# Fitting a nanobody to the strands of a DUF4440 domain

Exposed β-strands pose an awkward chemical problem: a binder has to cover hydrophobic patches while also satisfying the charges and backbone groups between them. This site, on a DUF4440 domain-containing protein from a Pseudomonadota bacterium, mixed acidic, basic and nonpolar side chains across several strands and nearby loops.

Target sequence: MKADQVLDDWQRFLNQGDLENIIRLYSDEAILWGTFSNIIRDSSKLIGEYFEELFEKDNLRVDWGTVYPRVYDGFHLYSGTYEFSYTDNKLVTLPARFTFAIGHEKDAVFKILAHHSSLIPNDPEL

Starting nanobody: QVQLQESGGGLVQAGGSLRLSCAASGNTFLVFTMGWYRQAPGKEREFVAAITKSGRTDYADSVKGRFTISRDNAKNTVYLQMNSLKPEDTAVYYCASGNQRYWGQGTQVTVSS

Here is the predicted structure of the unmutated complex.
């Protein structure tokens, strides 16, 4: 699986609420700091719990903004923006910034090694 | 770094129609969901409609069935089709980003009896 296919699958599985398959995109040693939590997820168990709770949101979707790839030997970095949306009586939207670190392990399968995501600041000074 | 410019406001008789446009420019990669808000004299600004980049919409109850929001992503432009206008729709209409960080200058809509 190519590194950019991991991002496409991540979006597809998130938009489908596919808990089992989205978790499989993450390495066993992956670290996730997700947009919806103050808790760093540094184990497969914690990453699973993050998505399990996230998928309780109704009609959860993510739309890509701009994605900036950087290709290195053996792994890829993707930084950019995306927007989460879901229904909570009304449409709720959360634009965010991300970096995915994606690389292959022993089996030559590309996995998410690290995923950081945060809200876009309301009042940036820079 | 994002500029929003509304157009299409004006005076219209009750029961009439207007179409508002909002063009985004600048760092438009920071703009995803776009929406319309309105403010009547002496009242707080209120939500009218919003549309995500992929086309999901939401409307205030007071405009459902009469107003339609749409977008042309290639032009970074959002539209508000306003039908069956009522005097209560009289307000300054503002275009805004979904996180409400970027706002246009507003366009006046006046609906006469």
């Amino acid at each position: 699986m190519k590194a950019d296919q991991v991002l496409d699958d991540w979006q597809r599985f998130l938009n489908q609420g596919d808990l089992e398959n989205i978790i499989r995109l993450y390495s066993d040693e992956a670290i996730l700091w997700g947009t919806f939590s103050n808790i760093i997820r540094d184990s497969s168990k914690l990453i699973g719990e993050y998505f399990e709770e996230l998928f309780e949101k109704d009609n959860l979707r993510v739309d890509w903004g701009t994605v900036y790839p950087r290709v290195y030997d053996g792994f890829h970095l993707y930084s950019g923006t995306y927007e989460f949306s879901y229904t909570d009586n009304k449409l709720v939207t959360l634009p965010a910034r991300f970096t995915f670190a994606i690389g292959h392990e022993k089996d030559a399968v590309f996995k998410i090694l690290a995923h950081h995501s945060s809200l876009i600041p309301n009042d940036p000074e820079l | 770094q994002v500029q929003l410019q509304e157009s299409g406001g004006g005076l219209v008789q009750a029961g009439g129609s207007l179409r508002l446009s909002c063009a985004a420019s600048g760092n438009t990669f920071l703009v995803f969901t776009m929406g319309w808000y309105r403010q009547a004299p002496g009242k707080e600004r209120e939500f009218v409609a919003a549309i995500t980049k992929s086309g999901r919409t939401d409307y205030a109850d007071s405009v459902k069935g009469r107003f339609t929001i749409s977008r042309d992503n290639a032009k970074n432009t959002v539209y508000l089709q306003m039908n069956s206008l009522k005097p209560e729709d009289t307000a300054v209409y503002y275009c805004a980003s979904g996180n409400q960080r970027y706002w246009g200058q507003g366009t006046q809509v006046t609906v006469s009896s």

Residues are numbered sequentially along each chain, not by an antibody scheme. All structures here were modeled, so every effect on binding is a prediction rather than a measurement. Each round mutated the nanobody and compared it with the reference, the best design up to that point.

## Round 1: R56F

Arg56 in the binder's CDR2 hydrogen-bonded to the target's Ser85 and Asn59 backbone, and lay against the like-charged Arg61. With phenylalanine there, predicted affinity was essentially unchanged, and the starting design remained the reference.

The ring kept only the Arg61 contact, while binder Gly98 gained a backbone hydrogen bond to target Thr93. Relief of charge repulsion may have offset the lost bonds.

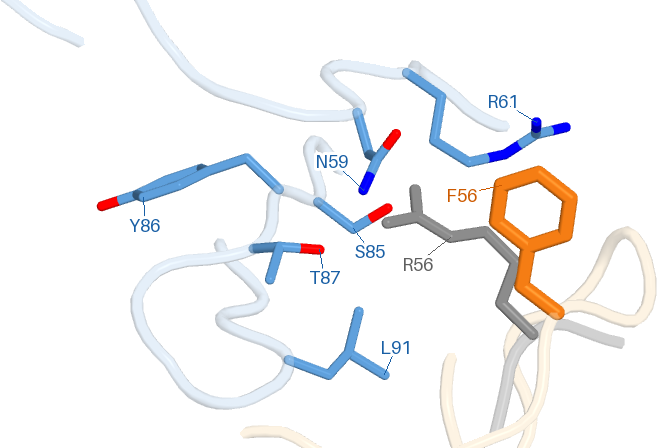
R56F near target Asn59, Arg61 and Ser85, with the old side chain gray, the new one orange and target residues blue. Throughout, dashed lines are the polar contacts of just the one model drawn; a bond that most other predictions lack is treated as absent in the text.

## Round 2: N99D

Asn99 in CDR3 rested on the target's Pro95. Changing it to aspartate increased predicted affinity, and this design became the reference.

Asp99 kept the proline contact, and binder Arg101 now also leaned on target Ile120. No salt bridge to the target appeared, so the charge may have acted indirectly, perhaps by positioning CDR3.

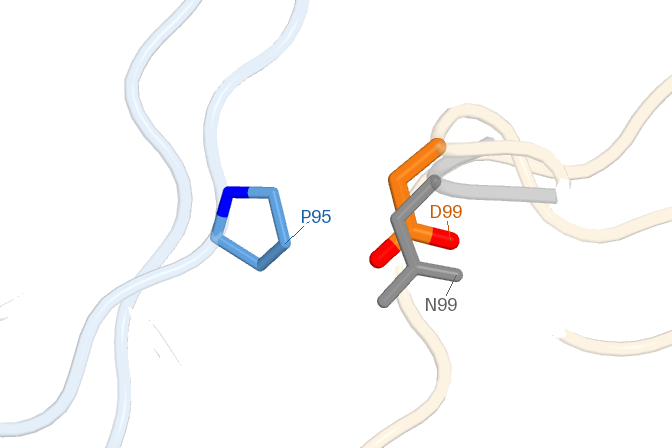
N99D beside target Pro95.

## Round 3: R101M

Arg101, also in CDR3, lay against the target's Ile120 and hydrogen-bonded to the backbone of Ile120 and Pro121. The methionine variant was far less likely to bind, by the model.

It could not be placed on the target with confidence. Methionine offers length but no side-chain donors, suggesting that the bonds to this loop mattered.

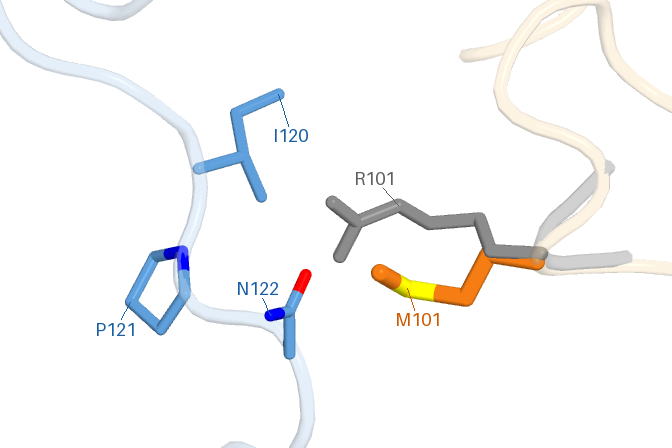
R101M, laid onto the earlier design's pose, with target Ile120, Pro121 and Asn122.

## Round 4: F32W

Phe32 in CDR1 covered a target patch formed by Gly65, Thr81, Tyr82, Glu83 and Pro95. Tryptophan in its place was strongly disfavored by the calculation.

The indole lost Tyr82, and binder Phe29 lost its backbone hydrogen bond to target Thr81, although binder Arg56 gained contact with target Asn59. The larger ring probably displaced CDR1.

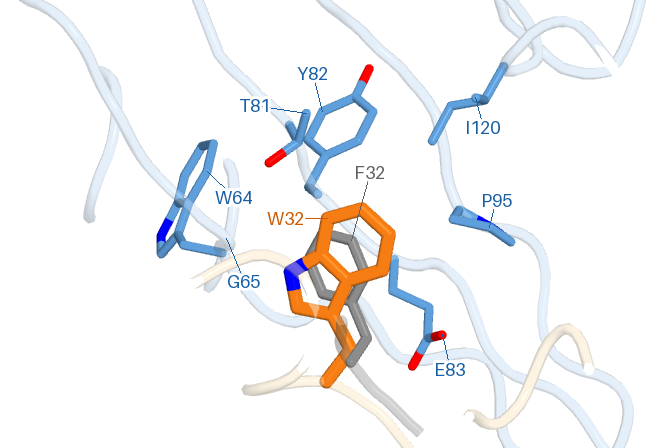
F32W among target Gly65, Thr81, Tyr82, Glu83 and Pro95.

## Round 5: D99I

Isoleucine replaced the binder's Asp99, which sat against target Pro95. Predicted affinity decreased.

Ile99 still touched the proline, and binder Arg56 picked up target Asn59. However, binder Phe29 lost its bond to target Thr81, and binder Arg101 its packing against target Ile120. A greasier partner for the proline apparently could not replace aspartate's influence on the surrounding contacts.

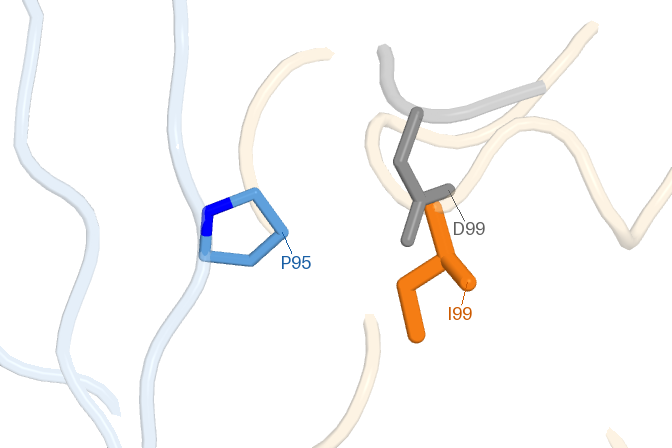
D99I beside target Pro95, with the old binder laid onto the new pose.

## Round 6: G98S

Gly98 in CDR3 only grazed the target's Thr93. With serine here, predicted affinity was lower.

Ser98 hydrogen-bonded to Thr93, but the neighboring Asp99 came away from target Pro95. The added side chain may have bought its bond at the cost of a loop shape that glycine allowed.

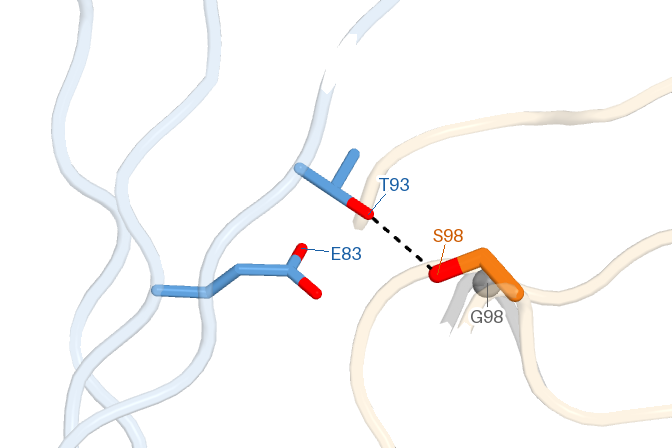
G98S near target Glu83 and Thr93.

## Round 7: R101A

Alanine cut back the binder's Arg101, which engaged target Ile120 and Pro121. The calculation disfavored this heavily.

No reliable binding arrangement emerged. Since methionine had fared similarly, the missing guanidinium group seemed a better explanation than lost bulk alone.

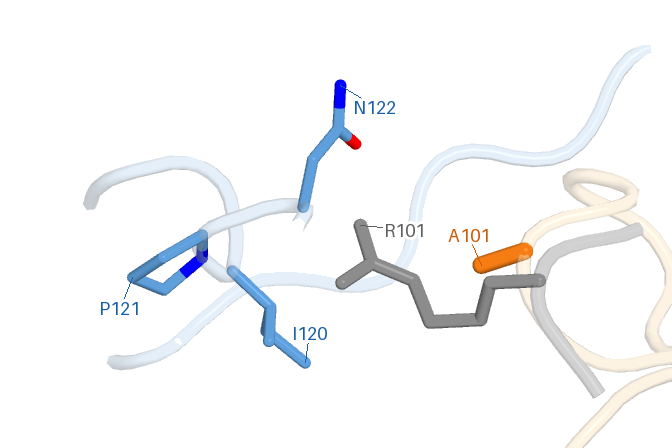
R101A facing target Ile120, Pro121 and Asn122.

## Round 8: R56K

Binder Arg56, bonded to the target's Asn59 backbone and lying against Arg61, became lysine. Predicted affinity fell sharply.

The model found no convincing placement. Phenylalanine had been tolerated in the starting design, so positive charge was evidently not the requirement. Arginine and phenylalanine both offer a flat face to Arg61, whereas lysine may have kept the repulsion without that packing.

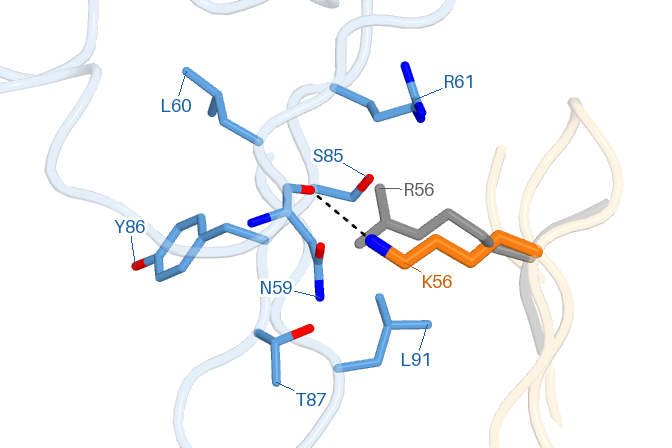
R56K near target Asn59, Arg61 and Ser85.

## Round 9: T52V

Thr52 in CDR2 touched the target's Leu91. Valine, of nearly the same shape, made the design less likely to bind, by the model.

The Leu91 contact survived, and the contacts did not explain the decline. The threonine hydroxyl may have helped organize CDR2.

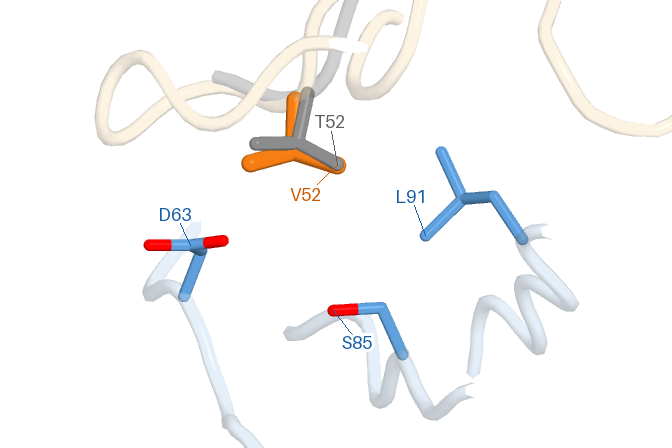
T52V with target Asp63, Ser85 and Leu91.

## Round 10: T52H

Histidine was next tried in place of binder Thr52, against target Leu91. Predicted affinity was much lower.

His52 still met Leu91, but the interface rearranged. Binder Arg56 formed a salt bridge with target Asp63, and binder Gly98 and Asp99 gained backbone hydrogen bonds to target Thr93. Meanwhile, binder Lys53 lost target Asp63 and the Trp64 backbone, and binder Phe29 lost its bond to target Thr81. The ring probably pushed the loops into a poorer fit.

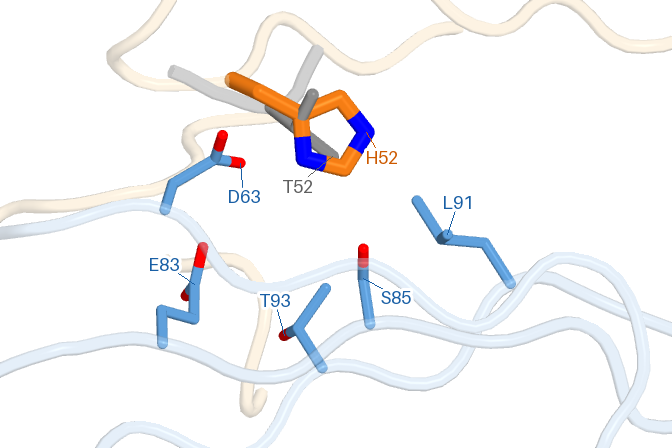
T52H among target Asp63, Glu83, Ser85, Leu91 and Thr93.

## Round 11: T33N

Thr33 in CDR1 hydrogen-bonded to the target's Glu83 through both backbone and side chain, and nestled against Thr93. Asparagine here left the nanobody far less likely to bind, by the model.

Its position on the target became uncertain. An amide can donate hydrogen bonds, but presumably not with the reach and geometry of threonine's hydroxyl.

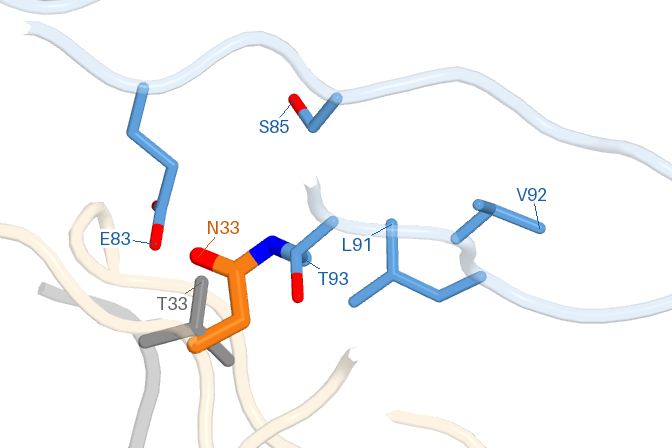
T33N near target Glu83 and Thr93.

## Round 12: F29N

Phe29 in CDR1 made a backbone hydrogen bond to the target's Thr81. The change to asparagine was favored by the calculation, and this design, still carrying N99D, became the reference.

The backbone bond persisted, and binder Arg56 gained packing against target Ser85. The contacts gave no direct explanation, but the phenyl ring had made no evident contribution, and a small polar residue may have suited the loop better.

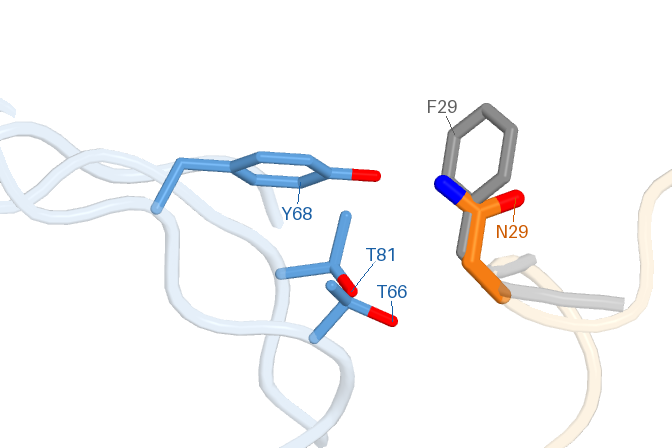
F29N near target Thr66, Tyr68 and Thr81.

## Round 13: R101I

In the new reference, binder Arg101 hydrogen-bonded to target Asn122 as well as engaging Ile120 and Pro121. Substituting isoleucine caused a large decrease in predicted affinity.

Ile101 merely rested on Asn122, and binder Arg56 lost its packing and backbone bond at target Ser85. As with methionine and alanine, the likely problem was a side chain unable to donate hydrogen bonds.

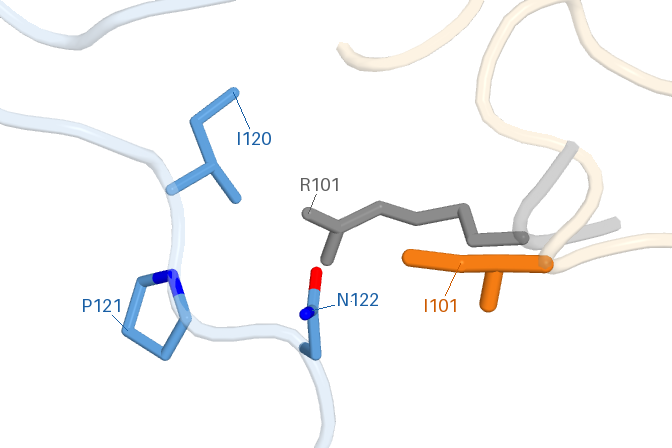
R101I with target Ile120, Pro121 and Asn122.

## Round 14: F32H

Histidine replaced binder Phe32 over the patch spanning target Gly65, Thr81, Tyr82, Glu83 and Pro95. Predicted affinity was lower.

His32 retained only Tyr82 and Glu83, and binder Arg56 again loosened from target Ser85. The smaller, more polar ring seemed to underfill a space that tryptophan had overfilled.

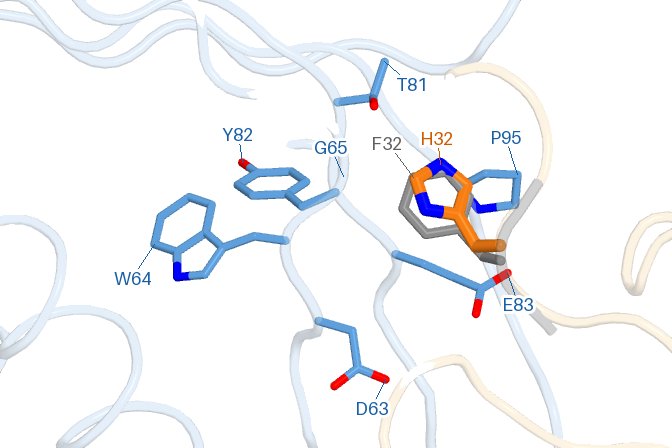
F32H among target Gly65, Thr81, Tyr82, Glu83 and Pro95.

## Round 15: D99Y

Binder Asp99, next to target Pro95, became tyrosine. The variant was strongly disfavored by the calculation.

Tyr99 reached target Thr93 as well as Pro95, but binder Arg101 lost its bond to the target's Ile120 backbone, and binder Arg56 its packing and backbone bond at target Ser85. As with isoleucine, extra bulk appeared to disturb more valuable contacts.

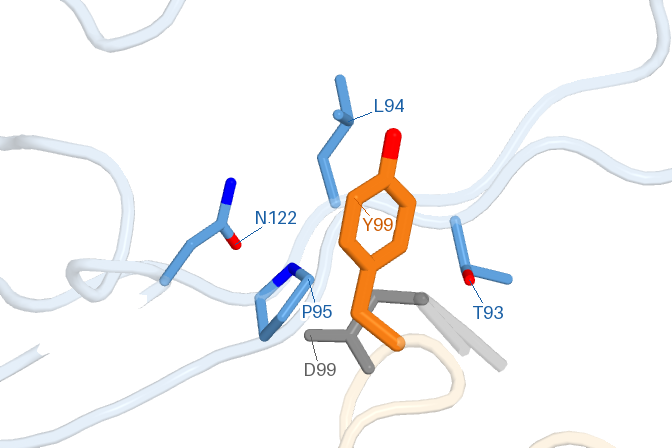
D99Y near target Thr93, Pro95 and Asn122.

## Round 16: T33V

Valine replaced binder Thr33, the partner of target Glu83 and Thr93. Predicted affinity dropped steeply.

The model could not settle on a trustworthy complex. Valine preserves threonine's shape without its hydroxyl, while asparagine had offered polarity in another shape, so the position seemed to need both.

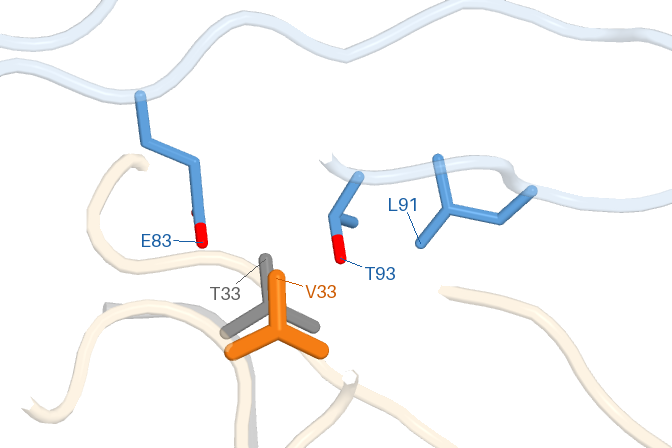
T33V near target Glu83, Leu91 and Thr93.

## The final design: F29N/N99D

The best design was that of round 12, carrying F29N/N99D. Its predicted affinity was far higher than that of the starting nanobody, although the modeled interface was only moderately confident.

Final sequence: QVQLQESGGGLVQAGGSLRLSCAASGNTNLVFTMGWYRQAPGKEREFVAAITKSGRTDYADSVKGRFTISRDNAKNTVYLQMNSLKPEDTAVYYCASGDQRYWGQGTQVTVSS

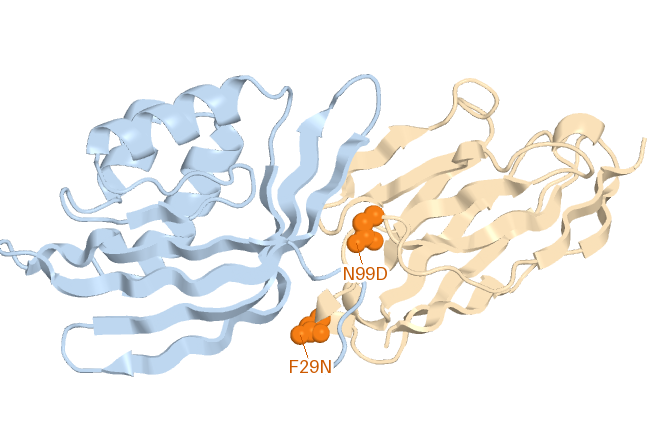
The final complex, with the target pale blue, the binder pale orange and the side chains that differ from the start as orange spheres.

## What this target wants

The predictions favored an interface carried by the binder's Phe32, Thr33 and Arg101: a medium-sized nonpolar ring over the target's Gly65 and Pro95 patch, a compact hydroxyl-bearing residue at Glu83, and a long hydrogen-bond donor reaching the loop from Ile120 to Asn122.

Around these, the calculation preferred the binder's small polar Asn29, Thr52 and Asp99, glycine at 98, and a flat side chain, arginine or phenylalanine, at 56 against target Arg61. Binder Lys53, Ser54 and Asp58 contacted target Asp63, Trp64 and Leu91 between them, but were never varied.

The changes to avoid, by the model, were a different ring size at 32, replacement of either threonine, nonpolar residues at 101, lysine at 56, and added bulk at 98 or 99. A new contact was a poor guide whenever it came at the expense of established ones.